# Reading a Nanobody Interface on Darcynin, One Mutation at a Time

The target was Darcynin from the bacterium Mesoterricola, possibly a single domain of it. The binder was a nanobody, a single antibody domain that touches its target mainly through three loops, CDR1, CDR2 and CDR3. Both chains are numbered sequentially from their first residue.

Target sequence: MKYMVVMTMKFSSAWLAMPREQRNRFNETRLGPILGRYQERVRLRFFDAEAFRADVSDFVLFEFEDPKDYYFLMEELRDTELFTQDWITVKDLFLGIEGGYREFEKEMQHE

Starting binder sequence: QVQLQESGGGLVQAGGSLRLSCAASGSISSSNSMGWYRQAPGKQRELLASINSLEETDYADSVKDRFTISRDNAKNTVYLQINSLKPEDTAVYYCNSIKVLDHINIEAYWGQGTQVTVSS

Predicted starting complex, target first:
């Protein structure tokens, strides 16, 4: 069964004002290892949203089969400066199950 | 065009050792996070070891006593030393590179793999 989390977020002015070299170093040394460790278990897709909503700069889709993998990824991310220094703010989180009603109907059928 | 090329696989007796190499070309740089994975027939691909731009390493528990990842930034090459090989280590070994762009965007690259076969 496939799950999808939609996370909407806004990058803070502190992050945006940071020199590009400092942002690049954080991406390379902190995010890279974390995202790489989970890349086969949680698929991420990133979307720019600034042109469409004033209070959201980006959103990310997290696709996974085991909720434990998503949760552990989020715990590792939460320990980084993205969260401990408020470089991003999470606005909304949704969880959905792909085809959940279709699976329910299949299981209610008797052979 | 970004390419990763693995080499150093082959047939080896149980208890033996191999050194796998991953040569990177194109826009891949020492700033990328690099990793080694393997996939045995009928199994999912599993992460074995990773190394970041500061040469900080991480290992899967199943291999941490036997495998060592390293990098040579002058040659743009990552190595995996695999020791005390067992028949269950038989798999295709893949090199992977991750670059994280601004706004948590990921660019991931994979090599074509190198076969490691361990005979008993």
């Amino acid at each position: 069964m496939k799950y999808m989390v939609v996370m909407t977020m806004k990058f803070s002015s502190a992050w945006l004002a940071m020199p590009r070299e400092q942002r690049n170093r954080f991406n390379e040394t902190r995010l890279g290892p974390i995202l790489g460790r989970y890349q086969e278990r949680v698929r991420l897709r990133f979307f720019d949203a600034e042109a469409f909503r004033a209070d959201v700069s980006d959103f990310v889709l997290f696709e996974f089969e085991d909720p434990k993998d998503y949760y552990f990824l989020m715990e590792e991310l939460r320990d980084t400066e993205l969260f401990t220094q408020d470089w991003i703010t999470v606005k909304d989180l949704f969880l959905g199950i792909e085809g959940g009603y279709r699976e329910f109907e299949k299981e209610m059928q008797h052979e | 065009q970004v390419q990763l090329q693995e080499s150093g696989g082959g047939l080896v007796q149980a208890g033996g050792s191999l050194r796998l190499s991953c040569a990177a070309s194109g826009s891949i740089s020492s700033s990328n996070s690099m990793g080694w994975y393997r996939q045995a027939p009928g199994k999912q691909r599993e992460l074995l070891a990773s190394i970041n731009s500061l040469e900080e390493t991480d290992y899967a528990d199943s291999v941490k006593d036997r495998f060592t990842i390293s990098r040579d930034n002058a040659k743009n090459t990552v190595y995996l030393q695999i020791n005390s090989l067992k028949p269950e280590d038989t798999a295709v070994y893949y090199c992977n590179s991750i670059k994280v762009l601004d706004h948590i965007n990921i660019e991931a690259y994979w090599g074509q793999g190198t076969q490691v076969t361990v005979s008993s």

All the structures here, and every verdict on binding, came from computation; nothing was measured in a laboratory.

## The starting pose

In the starting model, CDR3 did most of the work. Its Asp102 formed salt bridges with the target's Arg20 and Arg23, while His103 hydrogen-bonded to the target's Asp58. Ile104 sat among the greasy side chains of Phe11, Phe46 and Leu82. Nearer the base of the loop, Asn96 hydrogen-bonded to Gln39 and Ile98 packed against Gly36 and Gln39.

The other regions framed this core. In CDR1, Ser31 and Ser33 rested on the target's Glu28 and Gly32. In CDR2, Asn52 hydrogen-bonded to the backbone of Thr29, and the binder's Asp58 paired with the target's Arg37. Framework Arg45 formed a salt bridge with Glu40.

## CDR3 against the target's strands

The first step combined three CDR3 mutations: Asn96 to His, Asp102 to Glu and His103 to Tyr. The triple variant should bind the target less tightly than the starting design, according to the prediction, so the start remained the current lead. The original residues had bonded to Gln39, to Arg20, Arg23 and Asn27, and to Asp58. The variant's pose was too uncertain to show which of these contacts survived. The larger side chains may have disturbed a close fit, but the three effects cannot be separated.

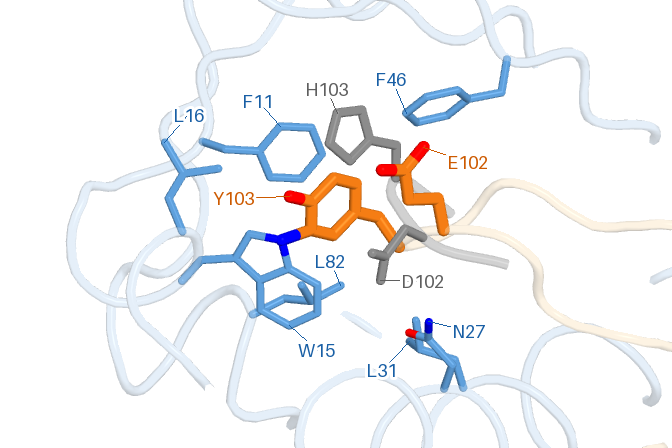
Binder mutations His103 to Tyr and Asp102 to Glu near the target's Phe11, Trp15, Asn27 and Phe46, with old side chains gray, new ones orange and target residues blue. Dashes in these pictures mark polar contacts in a single prediction; the description keeps to bonds found in a majority of the models.

The second step joined Ser31 to Leu in CDR1 with Ile104 to Thr and Asn105 to Gly in CDR3. The variant's predicted grip on the target was no tighter or looser than before, and the lead stood. Leu31 had no lasting contact, whereas Ser31 had rested on Glu28. Thr104 and Gly105 kept only faint contact with Phe46, and Val100 lost its packing on Leu35. So many losses would ordinarily lead one to expect a poorer predicted result, so the contacts do not explain this one.

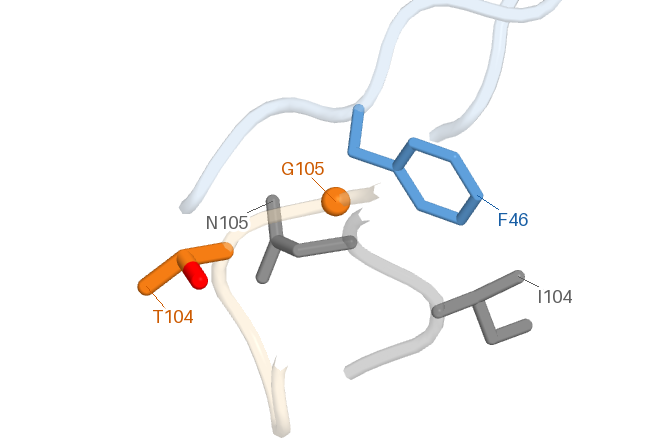
Binder mutations Ile104 to Thr and Asn105 to Gly beside the target's Phe46, with the old binder laid onto the new pose.

The third step tested Ile104 to Leu alone. Status of Ile104 to Leu: predicted affinity improved over the current lead, which it replaced. Ile104 had touched Phe11, Phe46 and Leu82; Leu104 packed on Leu31 and Phe46. Arg45 also gained packing on Glu40, though Asp102 lost its salt bridge with Arg23 and His103 its packing on Asp58. Leucine is as greasy as isoleucine but differently branched, and that shape may have suited the pocket better.

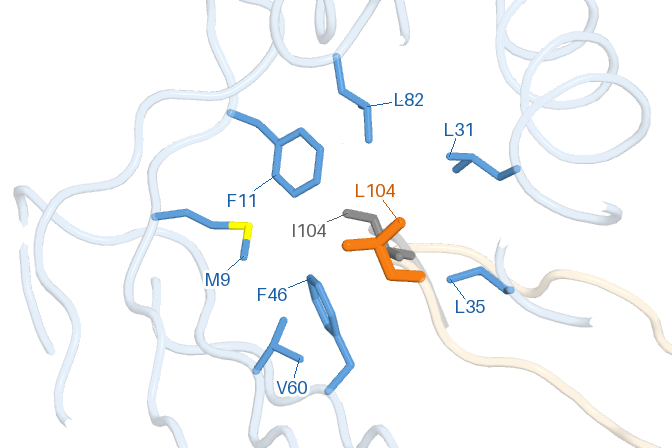
Binder mutation Ile104 to Leu among the target's Phe11, Leu31, Phe46 and Leu82.

## CDR2 at Thr29

Next came a single CDR2 mutation, Asn52 to Thr. This variant should bind less tightly than the current lead, by the model's estimate, and it was set aside. Asn52's side chain had hydrogen-bonded to the backbone of the target's Thr29. Thr52 lost that bond and only grazed Pro33. Tyr37, Arg45 and Leu47 in the binder's framework each lost a contact too. Threonine's shorter side chain probably could not replace the asparagine's bond.

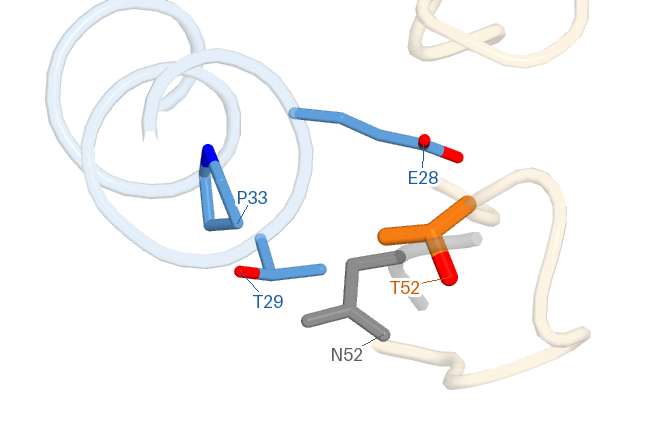
Binder mutation Asn52 to Thr near the target's Glu28, Thr29 and Pro33.

## Between CDR3 and CDR1

The following step combined Ser31 to Asn, His103 to Leu and Leu104 to Tyr. The triple variant's predicted grip on the target was much looser than before, and the lead was unchanged. In the lead, Ser31 packed on Glu28, His103 bonded to Asp58, and Leu104 packed on Leu31 and Phe46. No reliable pose emerged for the variant. Leucine at 103 cannot hydrogen-bond to Asp58 through its side chain, which may have contributed, but the group does not isolate a cause.

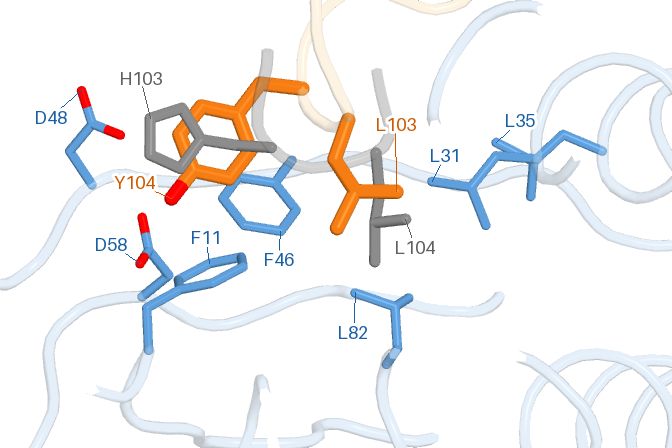
Binder mutations Leu104 to Tyr and His103 to Leu near the target's Phe11, Leu31, Phe46 and Asp58, with the variant laid onto the earlier pose.

Another CDR3 group followed: Asn96 to Gly, Leu101 to Ser and Asn105 to Ser. Status of the trio: predicted affinity strongly diminished versus the current lead, which was kept. Asn96 had bonded to Gln39, Asn105 had packed on Phe46, and Leu101 had made only slight contact with Asn27. The new placements could not be trusted. Glycine has no side chain with which to replace Asn96's bond, a plausible part of the loss, though not a proven one.

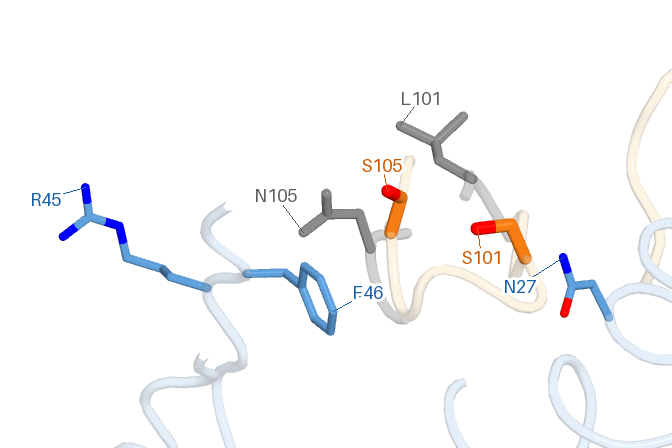
Binder mutations Asn105 to Ser and Leu101 to Ser near the target's Asn27, Arg45 and Phe46, with the variant laid onto the earlier pose.

The next step changed only Ser31 to His, at the edge of CDR1. The variant should bind about as well as the current lead, on the computed evidence, and was not carried forward. His31 kept the packing on Glu28 and added a hydrogen bond to it. Meanwhile Leu104 exchanged Leu31 for Val60 and Leu77, and His103 lost Phe46. The new polar contact was perhaps offset by these shifts.

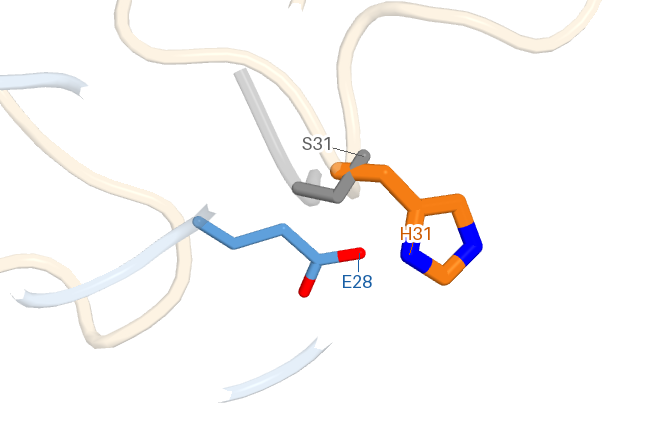
Binder mutation Ser31 to His beside the target's Glu28.

Leu104 to Tyr was then tested by itself. The variant's predicted grip on the target was far looser than before, so Leu104 stayed. Leucine had packed on Leu31 and Phe46, while the tyrosine could not be placed with confidence. Tyrosine is bulkier and carries a polar hydroxyl, a likely mismatch for this greasy pocket.

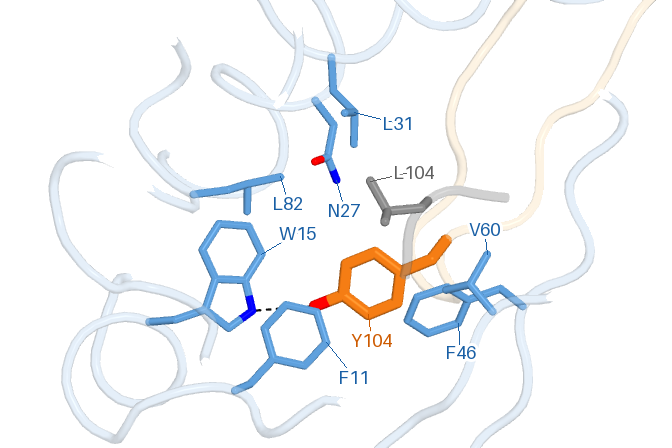
Binder mutation Leu104 to Tyr near the target's Phe11, Trp15, Leu31, Phe46 and Leu82.

Position 31 was revisited with Ser31 to Arg. Status of Ser31 to Arg: predicted affinity retained from the current lead, which was not replaced. Arg31 packed on Glu28, as the serine had, and Trp110 lost its packing on Gln39. Although arginine and glutamate carry opposite charges, no salt bridge appeared in the model, which may be why nothing was gained.

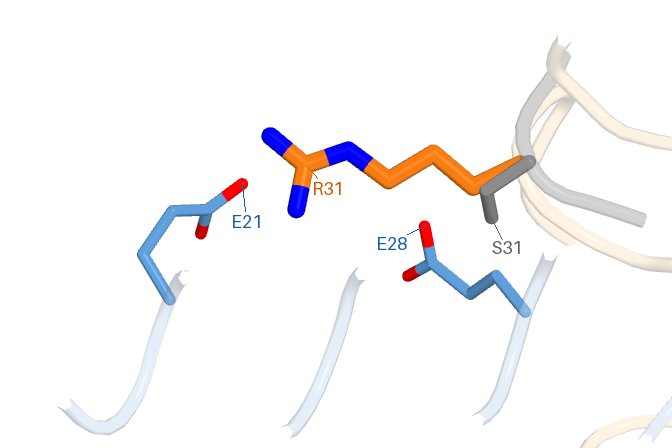
Binder mutation Ser31 to Arg near the target's Glu21 and Glu28.

## From the base of CDR3 to its far end

At the base of CDR3, Ile98 to Thr was tried. This variant should bind less tightly than the current lead, the calculations suggested, and the isoleucine was retained. Ile98 had packed on both Gly36 and Gln39; Thr98 kept only Gly36. The smaller, more polar side chain probably offered less greasy surface to bury.

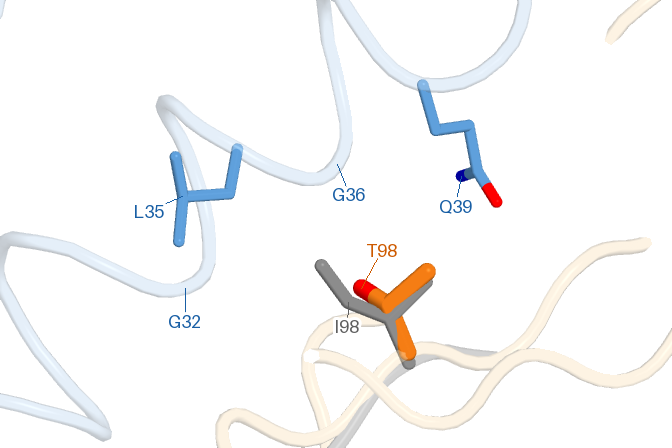
Binder mutation Ile98 to Thr near the target's Gly32, Leu35, Gly36 and Gln39.

Further along the loop came Asn105 to Glu. The variant's predicted grip on the target was tighter than before, making it the new lead. Glu105 packed on Phe46 just as Asn105 had. The differences lay in its neighbors: Asp102 regained its salt bridge with Arg23 and bonded to Asn27, and His103 packed on Asp58. Arg45 lost packing on Glu40, and Leu104 lost Phe46. The benefit may therefore have been indirect, through a resettled loop.

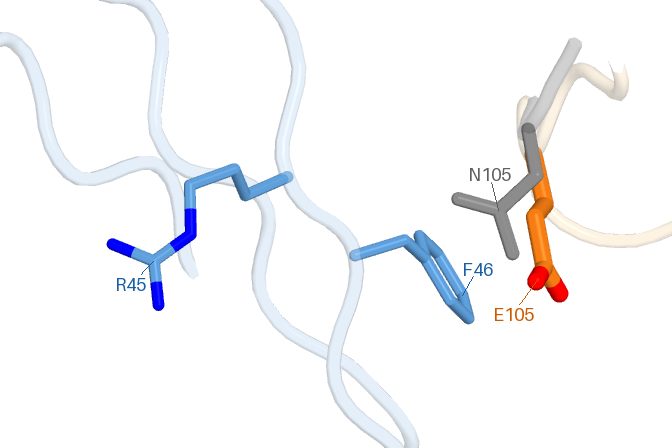
Binder mutation Asn105 to Glu near the target's Arg45 and Phe46.

Asp102 to Pro was the next single mutation. Status of Asp102 to Pro: predicted affinity diminished versus the current lead, so the aspartate remained. Asp102 had paired with Arg23 and bonded to Asn27, whereas Pro102 merely brushed Asn27. Leu104 gained Phe11 and Phe46, but His103 lost Phe11 and Asp58. Proline has no charge to offer an arginine, which probably mattered here.

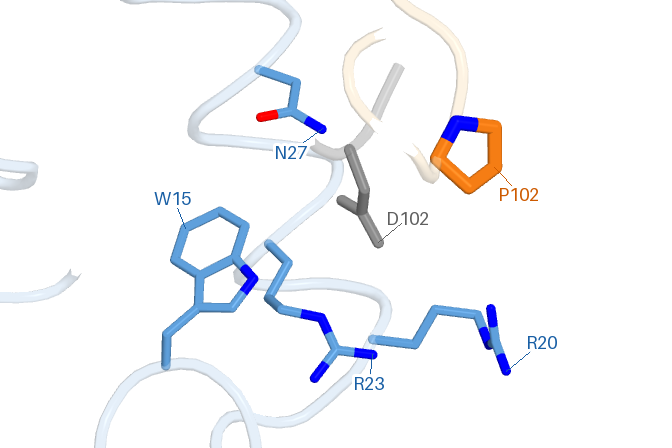
Binder mutation Asp102 to Pro near the target's Trp15, Arg20, Arg23 and Asn27.

A wider combination followed: Ser33 to Trp, Val100 to His and Leu104 to Tyr. The triple variant should bind far less tightly than the current lead, as modelled, and was dropped. Ser33 had packed on Gly32, Val100 on Asn27, Leu31 and Leu35, and Leu104 on Met9 and Leu31. The variant gave no dependable pose. Tyr104 had been costly alone in an earlier lead and is a likely contributor; the other two remain unresolved.

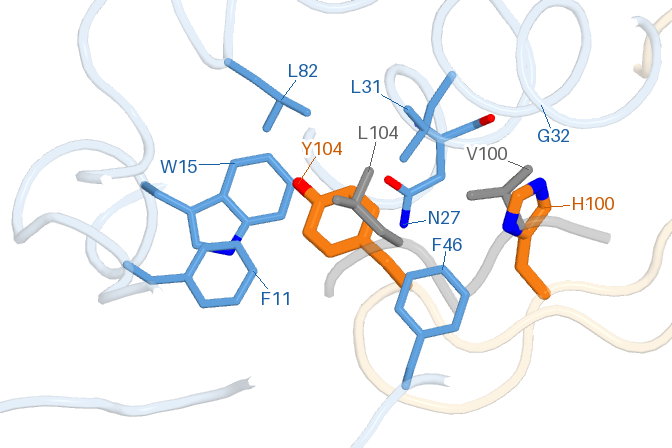
Binder mutations Leu104 to Tyr and Val100 to His near the target's Phe11, Asn27, Leu31, Phe46 and Leu82.

## CDR1 over the Glu28 helix

The next step paired Ser31 to His and Ser33 to Leu in CDR1 with Lys99 to Tyr in CDR3. The triple variant's predicted grip on the target was tighter than before, and it became the current lead. His31 hydrogen-bonded to Glu21 and Glu28 and packed on Asn24. Leu33 covered Pro33 as well as Gly32, and Tyr99 lightly touched Asn24. In CDR2, Asn52 packed on Glu28 and Ser53 bonded to Arg25, while Leu54 lost Thr29. His103 also lost Phe46. Leucine's larger greasy surface may have helped, but the three mutations were not separated.

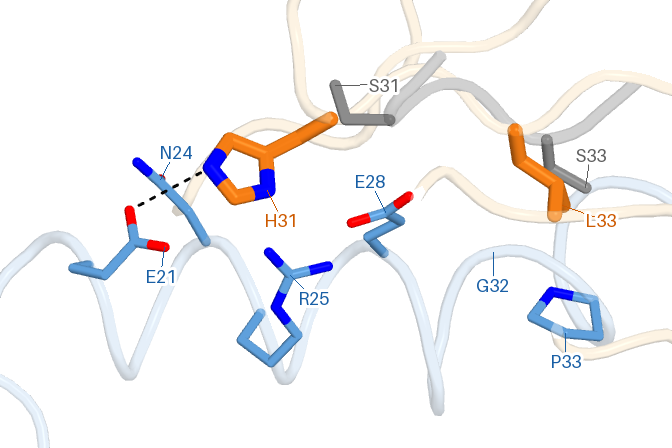
Binder mutations Ser31 to His and Ser33 to Leu near the target's Glu21, Asn24, Glu28, Gly32 and Pro33.

Asn32 to Ala, Asn52 to Thr and Asp102 to Pro were then combined. Status of this trio: predicted affinity retained from the current lead, which stayed in place. Ala32 touched Glu28 as faintly as Asn32 had, and Thr52 still packed on Glu28. Pro102 lost the aspartate's salt bridges with Arg20 and Arg23, but packed on Arg23 and made a backbone hydrogen bond to Trp15. Elsewhere, Glu56 paired with Arg25 and Tyr99 bonded to Asn24, while His31 lost Glu28. New contacts may have balanced the lost charge pairing.

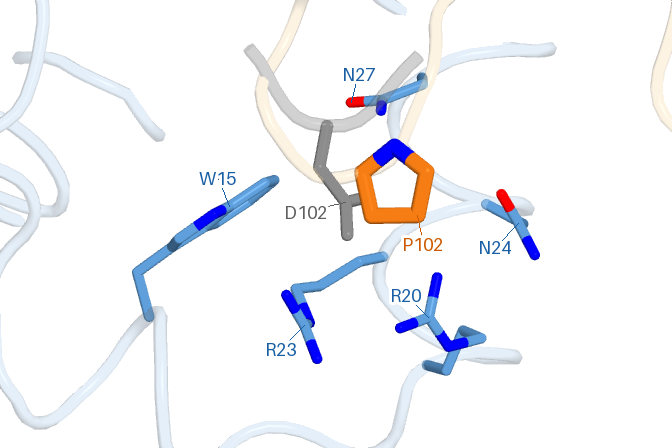
Binder mutation Asp102 to Pro near the target's Trp15, Arg20, Arg23 and Asn27.

## CDR3 around Asp58

This step brought together Leu101 to Asn, His103 to Arg and Ala108 to Ser. The triple variant should bind more tightly than the current lead, by prediction, and it took over that place. His103 had contacted only Asp58. Arg103 formed salt bridges with Asp48, Glu50 and Asp58, bonded to the backbone of Ser57 and packed on Phe11. Asn101 made a backbone hydrogen bond to Asn27, and Ser108 bonded to Gln39. Arginine's positive charge suits this acidic cluster, a reasonable explanation, although the other mutations may have contributed.

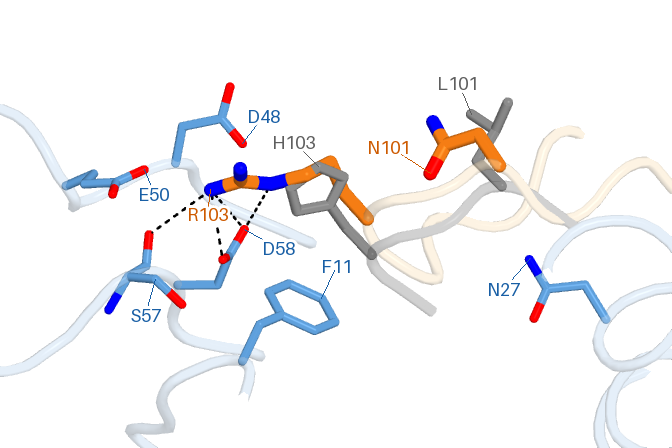
Binder mutations His103 to Arg and Leu101 to Asn near the target's Phe11, Asn27, Asp48, Glu50 and Asp58.

That last variant was the best design overall, predicted to bind far more tightly than the start, with a confidently modelled interface.

Final binder sequence: QVQLQESGGGLVQAGGSLRLSCAASGSISSHNLMGWYRQAPGKQRELLASINSLEETDYADSVKDRFTISRDNAKNTVYLQINSLKPEDTAVYYCNSIYVNDRLEIESYWGQGTQVTVSS

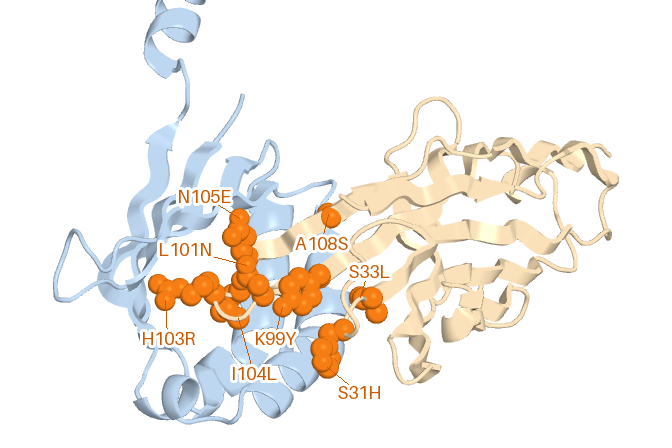
The whole final complex, with the target pale blue, the binder pale orange and the side chains that differ from the start shown as orange spheres.

## What this target wants from a binder

The predictions favor a CDR3 that matches greasy surface with greasy side chains and charge with opposite charge. Position 104 wants leucine, and tyrosine is the clearest thing to avoid: it fared badly alone and in both groups that contained it. Position 98 favors isoleucine over threonine. At 103, arginine looks well matched to Asp48, Glu50 and Asp58, though it was tested only in company. Aspartate at 102 suits Arg20 and Arg23; proline was costly alone, yet tolerated in one combination. Glutamate at 105 helped by itself, even without a new direct contact.

Around this core, position 31 is forgiving: histidine and arginine alone changed little. Leucine at 33 belonged to a favorable group, so its own share is unknown. Asparagine at 52 is the safer choice, since threonine was unfavorable alone but tolerated later in a group. Asn96, which bonds to Gln39, is worth keeping, although its replacements were tested only in unfavorable groups. The binder's Arg45 and Asp58, which pair with the target's Glu40 and Arg37, were never varied; their charges are sensible to preserve, but their importance remains untested.